The binder covers a surface of strands, loops and a helix on the transcription regulator TrmB N-terminal domain-containing protein from Nitrososphaerota, meeting it with two helices of its own. All structures here are computed, as is every judgment that a change raises, lowers or preserves binding.

Target sequence: MESLQKMGSSDAEAPTMDIEKNLITELQRLDLTLNESRILVYLMTHGHSSASDISRYTGIQRTETYNYISGLLAKGIVFSTFDRPQKYYSMSLEEVVDCLLQSKRNALEAFESKKKEYMNMLDALVSNRVVKQEEKERYNVVMGENAINAKITRMLADAKEEAMILLTDRNMVNFYHAGITDQLMELTTKGVYVKLRTPCKNPDEYMSGHSDQVLCNVTKKAVPASFVLVDGREIIVILESQPVKKSEVCGFYTNNLALVSVFKFLFENVM

Starting binder: DISEDILFKILEVVPEFIILILENEDGDDEDLLDEIEIIIDDIRDFARRVKFDDKIKKKLKKPVYKLMKKYYKFIIKKRDD

Predicted starting complex, target first:
């Protein structure tokens, strides 16, 4: 298999200055400071070096250089030797990236483990006010096919009783590639009644499991739009122009019960 | 938050569905026709109650009028049969 071993670059032709600048930029994305990144790249390229060597090459003042080295030592990606004068060296680039990525994973896990606590804090603040819970009417516009699919995925994840889905041919393909048809089948295992209607002649081609778990009907004629109606309480309507441009596809979301009732009627009668 | 263009598209989509449904019916289902009239009234009420400035409200009257005109033409045609 012929692979492009470095997509977008040639080993022989990239200037060293451009490579260093790019690497310094990428290391900063992994939560190193600018000067930490500069020192780390210097050590990767020059090997064991004293703080004086680092200061002279990078132009960082000597006292600041010691501070940055101390930070890199604490992160465990730079090490010292027993030489006189004392010298420093770094992990390989691969090892540095693995180490910094693991730090990011640990931070994310810590936030995720506290998510329930954060929501409980908000609930405690809100519960001191007895707010009569009327469902506030919401109207949201979601732009772009990927954002609409993400909204639909979240709506379906929260479904408790019923999902009614009407799809044009185009959106049947879109839902399949987005994994939403798989999600519909998962919903039925949780006891949600899932009803799918579409002019698509072979909907089984887009259902990776048994489509009989989803109540699927083929409509007689093409339909003007796709929509997803969840629990009789909220809808999203997919609005497309002709010709379709994915970035211009628009989703109109609402929980207005009059509109939900209208689209429920449309769904039930479109056969 | 809702742009004028999106509201017009919603107000156009519903009439297209209603026409599709009416074309597939045998014309004897008076309960269905009554439900469609209620739905048209609900759409009209929604268009009136959405808080827009007067310029936008005037623009919304045209799609609602088109819907009513298409509906009445279809109903008259069905009742002549």
């Amino acid at each position: 298999m012929e692979s492009l071993q470095k997509m977008g670059s040639s080993d022989a032709e990239a200037p060293t200055m451009d490579i260093e600048k790019n690497l310094i930029t990428e290391l900063q994305r992994l939560d190193l400071t600018l000067n930490e990144s500069r020192i780390l790249v210097y050590l990767m390229t020059h090997g064991h070096s004293s703080a004086s060597d680092i200061s002279r090459y990078t132009g960082i003042q000597r006292t600041e250089t010691y501070n940055y080295i101390s930070g890199l030592l604490a992160k465990g990606i730079v090490f010292s030797t027993f030489d006189r004068p004392q010298k420093y060296y770094s992990m390989s680039l691969e090892e540095v990236v693995d180490c910094l990525l693991q730090s990011k994973r640990n931070a994310l896990e810590a936030f995720e483990s506290k998510k329930k606590e954060y929501m409980n804090m908000l609930d405690a603040l809100v519960s001191n006010r007895v707010v009569k819970q009327e469902e506030k009417e919401r109207y949201n516009v979601v732009m772009g096919e990927n954002a609409i699919n993400a909204k639909i995925t979240r709506m379906l994840a929260d479904a408790k009783e019923e999902a009614m889905i009407l799809l044009t041919d185009r959106n049947m393909v879109n839902f399949y590639h987005a994994g939403i048809t798989d999600q519909l089948m998962e919903l039925t295992t949780k006891g949600v009644y899932v009803k799918l209607r579409t002019p698509c002649k072979n909907p089984d081609e887009y259902m990776s499991g048994h489509s009989d778990q989803v109540l699927c009907n083929v409509t007689k004629k093409a339909v003007p739009a796709s929509f997803v109606l969840v629990d009789g309480r909220e809808i999203i309507v997919i609005l497309e122009s002709q010709p379709v441009k994915k970035s211009e596809v628009c989703g109109f979301y609402t929980n207005n019960l009059a509109l939900v009732s209208v689209f429920k009627f449309l769904f039930e009668n479109v056969m | 938050d809702i742009s004028e263009d999106i509201l017009f598209k919603i107000l156009e989509v519903v009439p297209e569905f209603i026409i599709l449904i009416l074309e597939n019916e045998d014309g004897d289902d008076e309960d269905l026709l009554d439900e469609i009239e209620i739905i048209i009234d609900d759409i009209r009420d929604f268009a009136r109650r959405v808080k827009f400035d007067d310029k936008i409200k005037k623009k919304l009257k045209k799609p609602v009028y088109k819907l009513m005109k298409k509906y009445y033409k279809f109903i008259i045609k069905k009742r002549d049969d």

Each variant is made from, and compared with, the incumbent, the best design so far. Substitutions are always in the 81-residue binder, and residues numbered above 100 belong to the target.

## Variant 1

How do V13M, L32V and F46W alter the way the binder recognises the target? Predicted recognition is about the same, and the starting design remains the incumbent.

M13 reaches beyond target A225 to V237 and F263, and W46 adds a hydrogen bond to target Y139. The shorter V32, however, only grazes F265, against which leucine packs. These gains and losses may cancel.

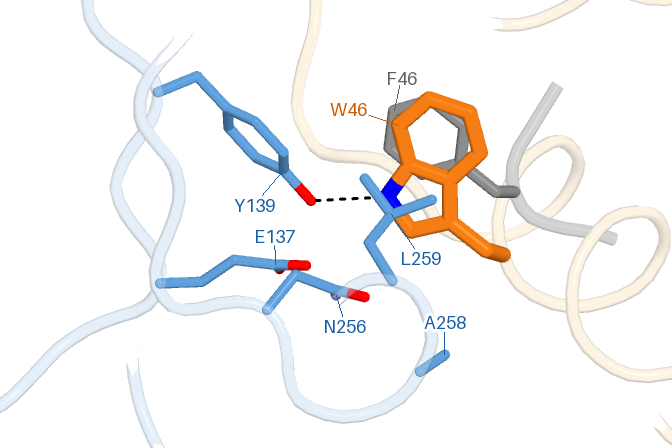
F46W near target Y139, N256 and L259, with the old side chain gray, the new one orange and target residues blue. In every panel, a dashed line is a polar contact in that particular model; the text counts only contacts that most of the models share.

## Variant 2

What do I10V and I39T do to the binder's affinity? They raise predicted affinity, and this variant becomes the incumbent.

In the first helix, V10 keeps target L239 and F252 while trading V237 for F263. In the second, T39 meets V262 and F265 just as isoleucine does. Valine may fit its nonpolar pocket more comfortably, but neither substitution is tested alone.

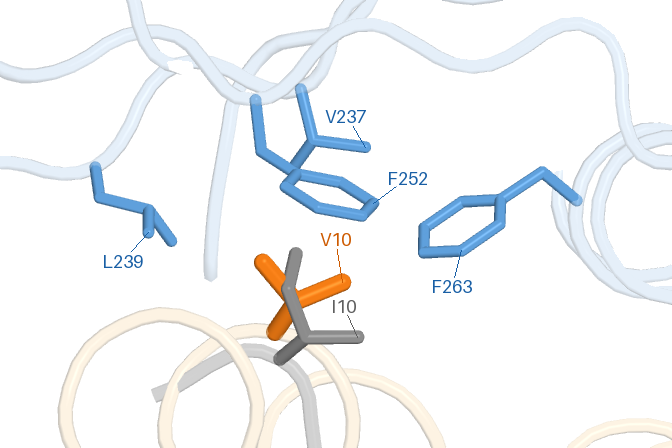
I10V among target V237, L239, F252 and F263.

## Variant 3

Do F17Y, I21M and E23P leave binding unchanged? No, predicted binding falls sharply, with no reliable pose, and the incumbent stays.

The incumbent's F17 nestles among target residues including L166, P224, F227 and L266, a greasy setting that may not accommodate tyrosine's hydroxyl. I21 rests on L266 and N269. Proline cannot make E23's salt bridge to target K221 and tends to disrupt helices. Any of these could contribute.

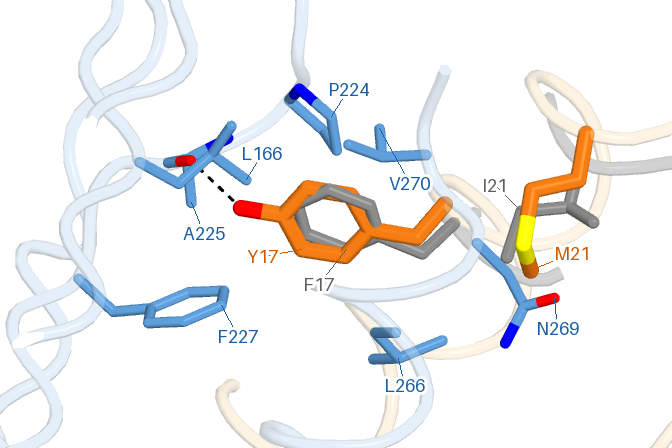
F17Y and I21M with target L166, F227, L266 and N269.

## Variant 4

True or false: E23W, F46I and K51R strengthen binding. False; binding is predicted to be far weaker, and the variant is dropped.

Its placement is uncertain, so only the old contacts offer clues. Tryptophan removes the charge that pairs with target K221, and isoleucine removes the ring lying against Y139, N256 and L259. K51R keeps a positive charge at a loop position that just brushes target E137.

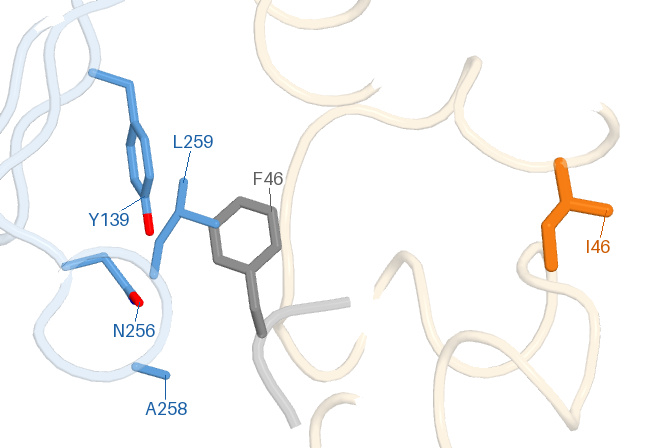
F46I near target Y139 and L259, with the variant overlaid on the incumbent's pose.

## Variant 5

How do K9R, E16D and I18R affect recognition? It worsens greatly in the prediction, which finds no dependable pose, and the incumbent holds.

K9R and E16D preserve charge at positions near target L239 and P224. I18R is the more drastic change, putting a charge where isoleucine skims the nonpolar L266. That makes it a suspect, though so slight a contact hardly explains the loss.

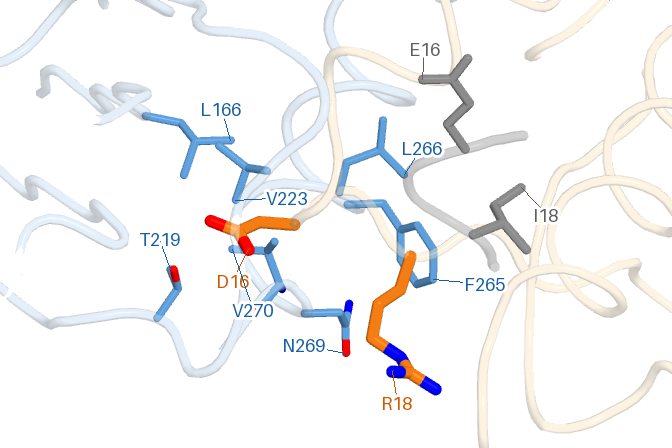
E16D and I18R near target V223, F265 and L266, with the variant overlaid on the incumbent's pose.

## Variant 6

What do F17L and L20F do to affinity? They lower predicted affinity, so neither is kept.

L17 retains target P224 and L266 and picks up F263, but loses much of the ring's reach, including L166, A225 and F227. F20 adds V270 to leucine's contacts with K221 and V223. The likely lesson is that extra bulk nearby does not make up for an underfilled pocket.

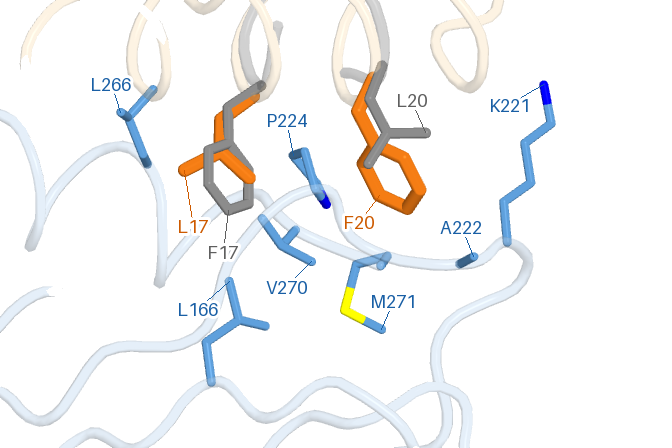
F17L and L20F with target L166, K221, P224, L266 and V270.

## Variant 7

Do E35A, D42I and K51D leave binding unchanged? No, predicted binding goes down, and the incumbent stands.

A35 still touches target F265, and I42 packs against L259 where aspartate only skims the target. But binder I36 loses F265, and T39 loses both V262 and F265, suggesting that the second helix shifts. D51 loses lysine's faint contact with target E137, perhaps through charge repulsion.

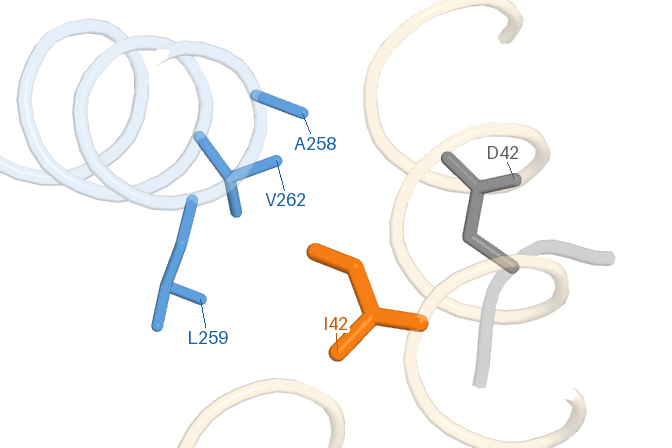
D42I near target A258, L259 and V262, with the old binder overlaid on the new pose.

## Variant 8

True or false: I2Y, F17L and F46L strengthen binding. False; modelled binding gets weaker, and the variant is set aside.

Y2 rests on target V141 instead of F252. L17 keeps only P224 and L266, while L46 keeps L259 but lets go of Y139 and N256. Both leucines cover less surface than the rings they replace, which plausibly accounts for the decline.

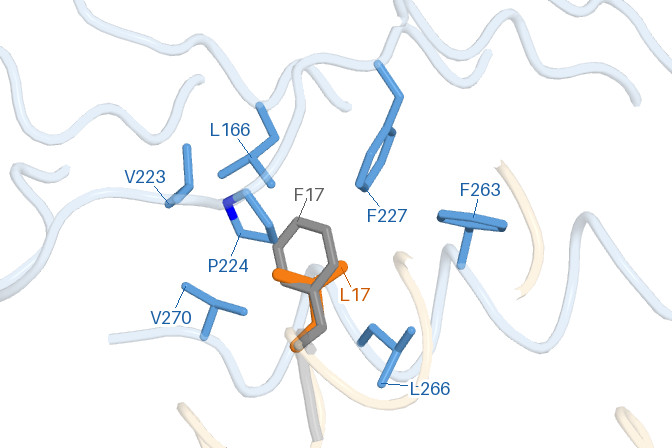
F17L among target L166, P224, F227 and L266.

## Variant 9

How do I21N, N24D and D42I alter recognition? Predicted recognition is much poorer, with no trustworthy pose, so the incumbent remains.

Asparagine puts a polar group where I21 lies against target L266 and N269, possibly sacrificing useful nonpolar packing. The incumbent's N24 and D42 make only glancing contacts, near target K221 and A258 respectively, so they offer little explanation.

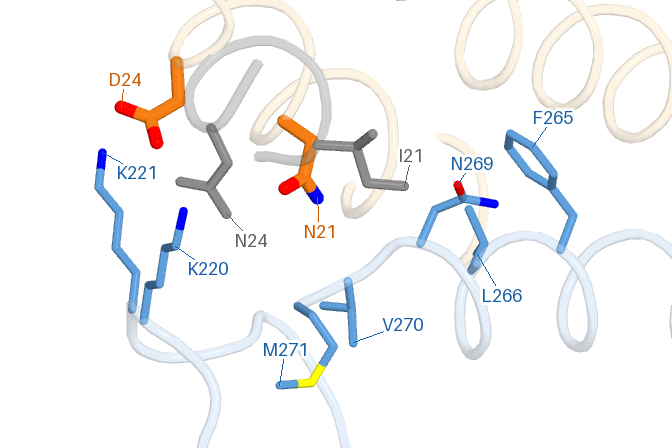
I21N and N24D near target K221, L266 and N269, with the variant overlaid on the incumbent's pose.

## Variant 10

What do K9W, L20W and F46L do to affinity? They cut predicted affinity steeply, and none is retained.

No convincing pose emerges. Large indole rings replace K9, beside target L239, and L20, against K221 and V223, and may crowd the first helix off the surface. Position 46 again loses its ring, so blame cannot be assigned to one site.

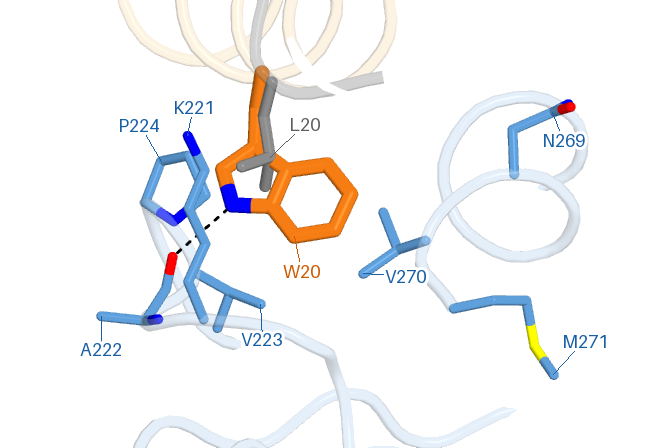
L20W near target K221, V223 and V270.

## Variant 11

Do V14M, I21R and L32F leave binding unchanged? No, computed binding drops heavily and the pose is unresolved, leaving the incumbent in place.

V14 fits against target V262, F263 and L266, where methionine may be too long. Arginine brings a charge to I21's site on L266, and phenylalanine adds bulk beside F265. Every replacement of I21 accompanies a large loss, though always alongside other substitutions.

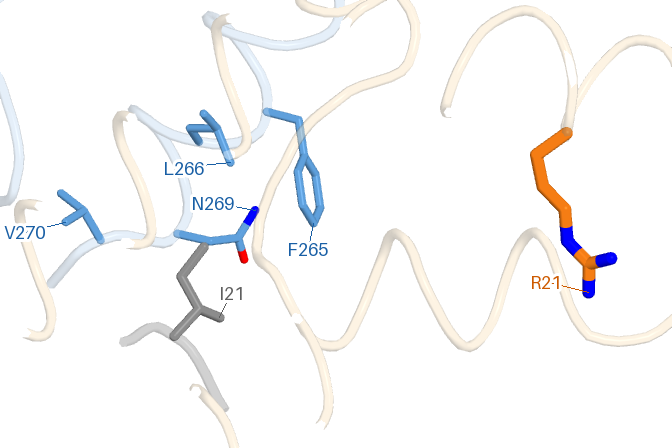
I21R near target L266 and N269, with the variant overlaid on the incumbent's pose.

## Variant 12

True or false: E35L, R49L and K51Q strengthen binding. False; predicted binding weakens, and the variant is not adopted.

L35 packs against target F265 as glutamate does. L49 only brushes E137 and N256, and Q51 has no lasting contact. These small differences explain little, although removing positive charges near the acidic E137 could cost some attraction.

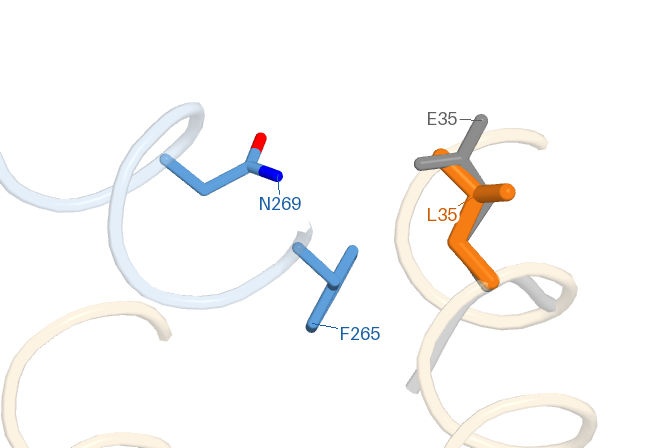
E35L beside target F265 and N269.

## Variant 13

How do S3L, I6Q and K9R change recognition? Predicted recognition improves, and all three pass into the new incumbent.

Serine at position 3 has no stable contact, whereas leucine packs against the target's aromatic Y139 and F252. Q6 gives up F252 but keeps V141 and C250. R9 settles onto L239 and hydrogen-bonds to the backbone of E240. These additions plausibly secure the start of the first helix. K9R also appears in variant 5, so it is no guarantee of a gain.

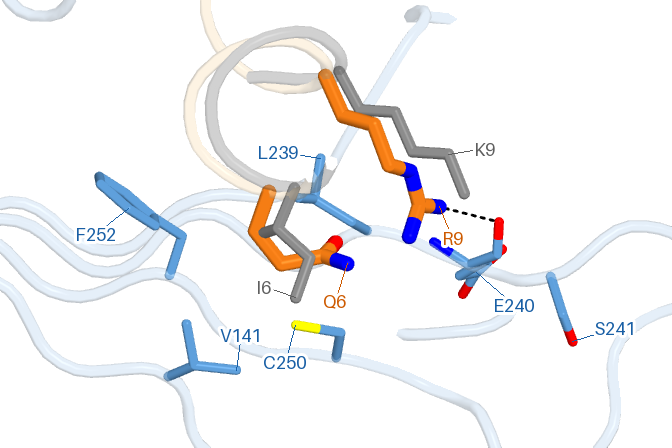
I6Q and K9R with target V141, L239, E240, C250 and F252.

## Variant 14

What do Q6K, F17Y and E35P do to affinity? They lower predicted affinity drastically, leaving the pose in doubt, and are discarded.

Lysine brings a charge to target V141 and C250, and tyrosine again adds a hydroxyl at the pocket lined by L166 and F227. Proline may distort the second helix where it crosses F265. As in variant 3, F17Y comes with a proline, so their effects cannot be separated.

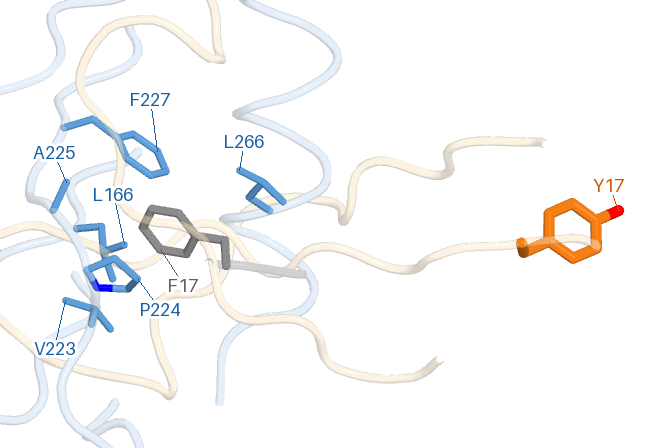
F17Y among target L166, F227 and L266, with the variant overlaid on the incumbent's pose.

## Variant 15

Do E35A and T39L leave binding unchanged? No, predicted binding goes up, making this variant the incumbent.

Both positions keep their partners: A35 touches target F265, and L39 touches V262 and F265. Elsewhere, binder V50 gains Y139 while L32 loses F265. Alanine and leucine both favor helices and suit a nonpolar surface, which may explain the gain. E35A also features in the weaker variant 7, so its value may depend on its companions.

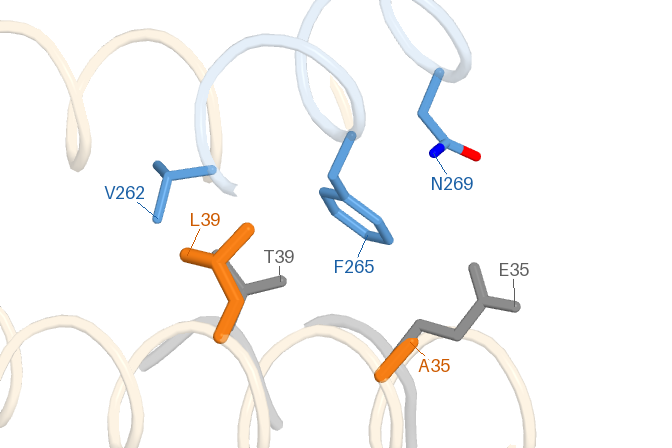
T39L and E35A near target V262, F265 and N269.

## Variant 16

True or false: L3V, R9K and E16D strengthen binding. False; predicted binding is essentially unchanged, and the incumbent is retained.

V3 keeps target V141 but loses Y139 and F252, K9 loses the hydrogen bond to E240, and D16 still meets P224. Binder Q6 picks up L239 and F252, perhaps compensating. Evidently the model can do without leucine's longer reach and arginine's hydrogen bond here.

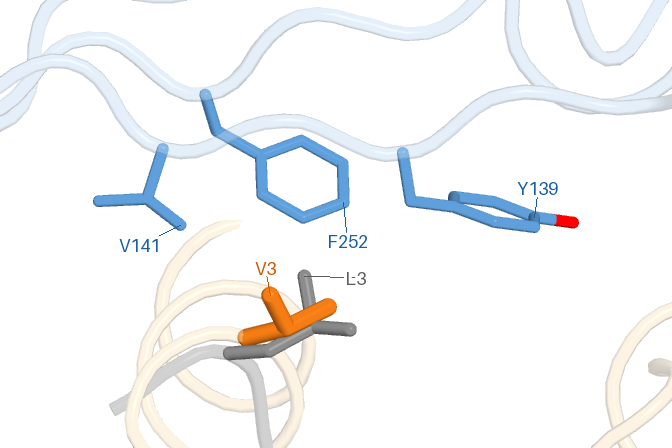
L3V beside target Y139, V141 and F252.

## Variant 17

How do I38A, D42I and F46W alter recognition? Recognition is predicted to improve, and this variant takes over as incumbent.

Position 38 has no steady target contact before or after. I42 packs against target A258, which aspartate does not. W46 gives up N256 but keeps Y139, A258 and L259, and its indole can donate the hydrogen bond now seen to Y139. Both changes look helpful, yet D42I and F46W each appear earlier without a gain, so the credit belongs to the combination.

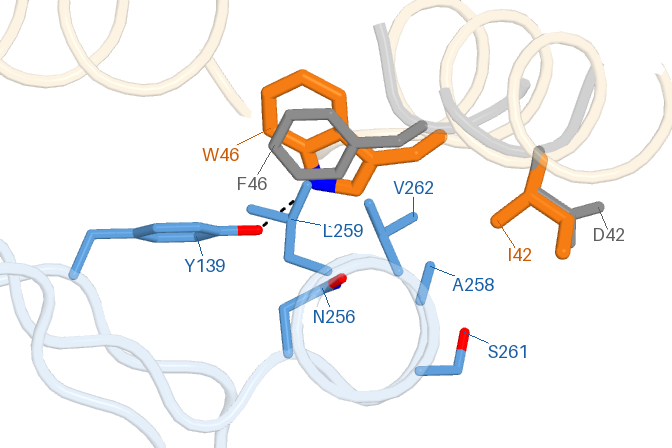
F46W and D42I with target Y139, A258, L259 and V262.

## What the target favors

Variant 17 is the best design overall, with a confidently modelled interface and far stronger predicted binding than the start. It carries S3L, I6Q, K9R, I10V, E35A, I38A, I39L, D42I and F46W.

Final binder: DILEDQLFRVLEVVPEFIILILENEDGDDEDLLDAIEALIDIIRDWARRVKFDDKIKKKLKKPVYKLMKKYYKFIIKKRDD

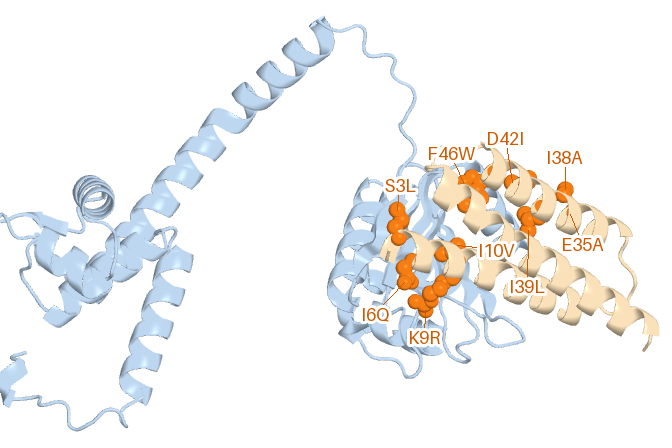
The final complex, with the target pale blue, the binder pale orange and side chains that differ from the start as orange spheres.

On the binder's first helix, the predictions favor phenylalanine at 17, filling the pocket of target L166, P224, F227 and L266. Around it belong modest aliphatic side chains at 10, 14, 20 and 21, with E23 pairing with target K221. The start of this helix is more forgiving: leucine or valine serves at 3, and arginine or lysine at 9.

On the second helix, they favor nonpolar residues at 35, 36, 39, 42 and 43 along target A258, V262 and F265. Position 46 suits an aromatic ring against target Y139 and L259, with tryptophan adding a hydrogen bond.

The predictions argue against replacing F17 or I21, losing the ring at 46, enlarging L20, putting proline in either helix, or adding charge against nonpolar patches. Keeping positive charge near target E137 may also help. Because every variant combines substitutions, each of these preferences remains an inference.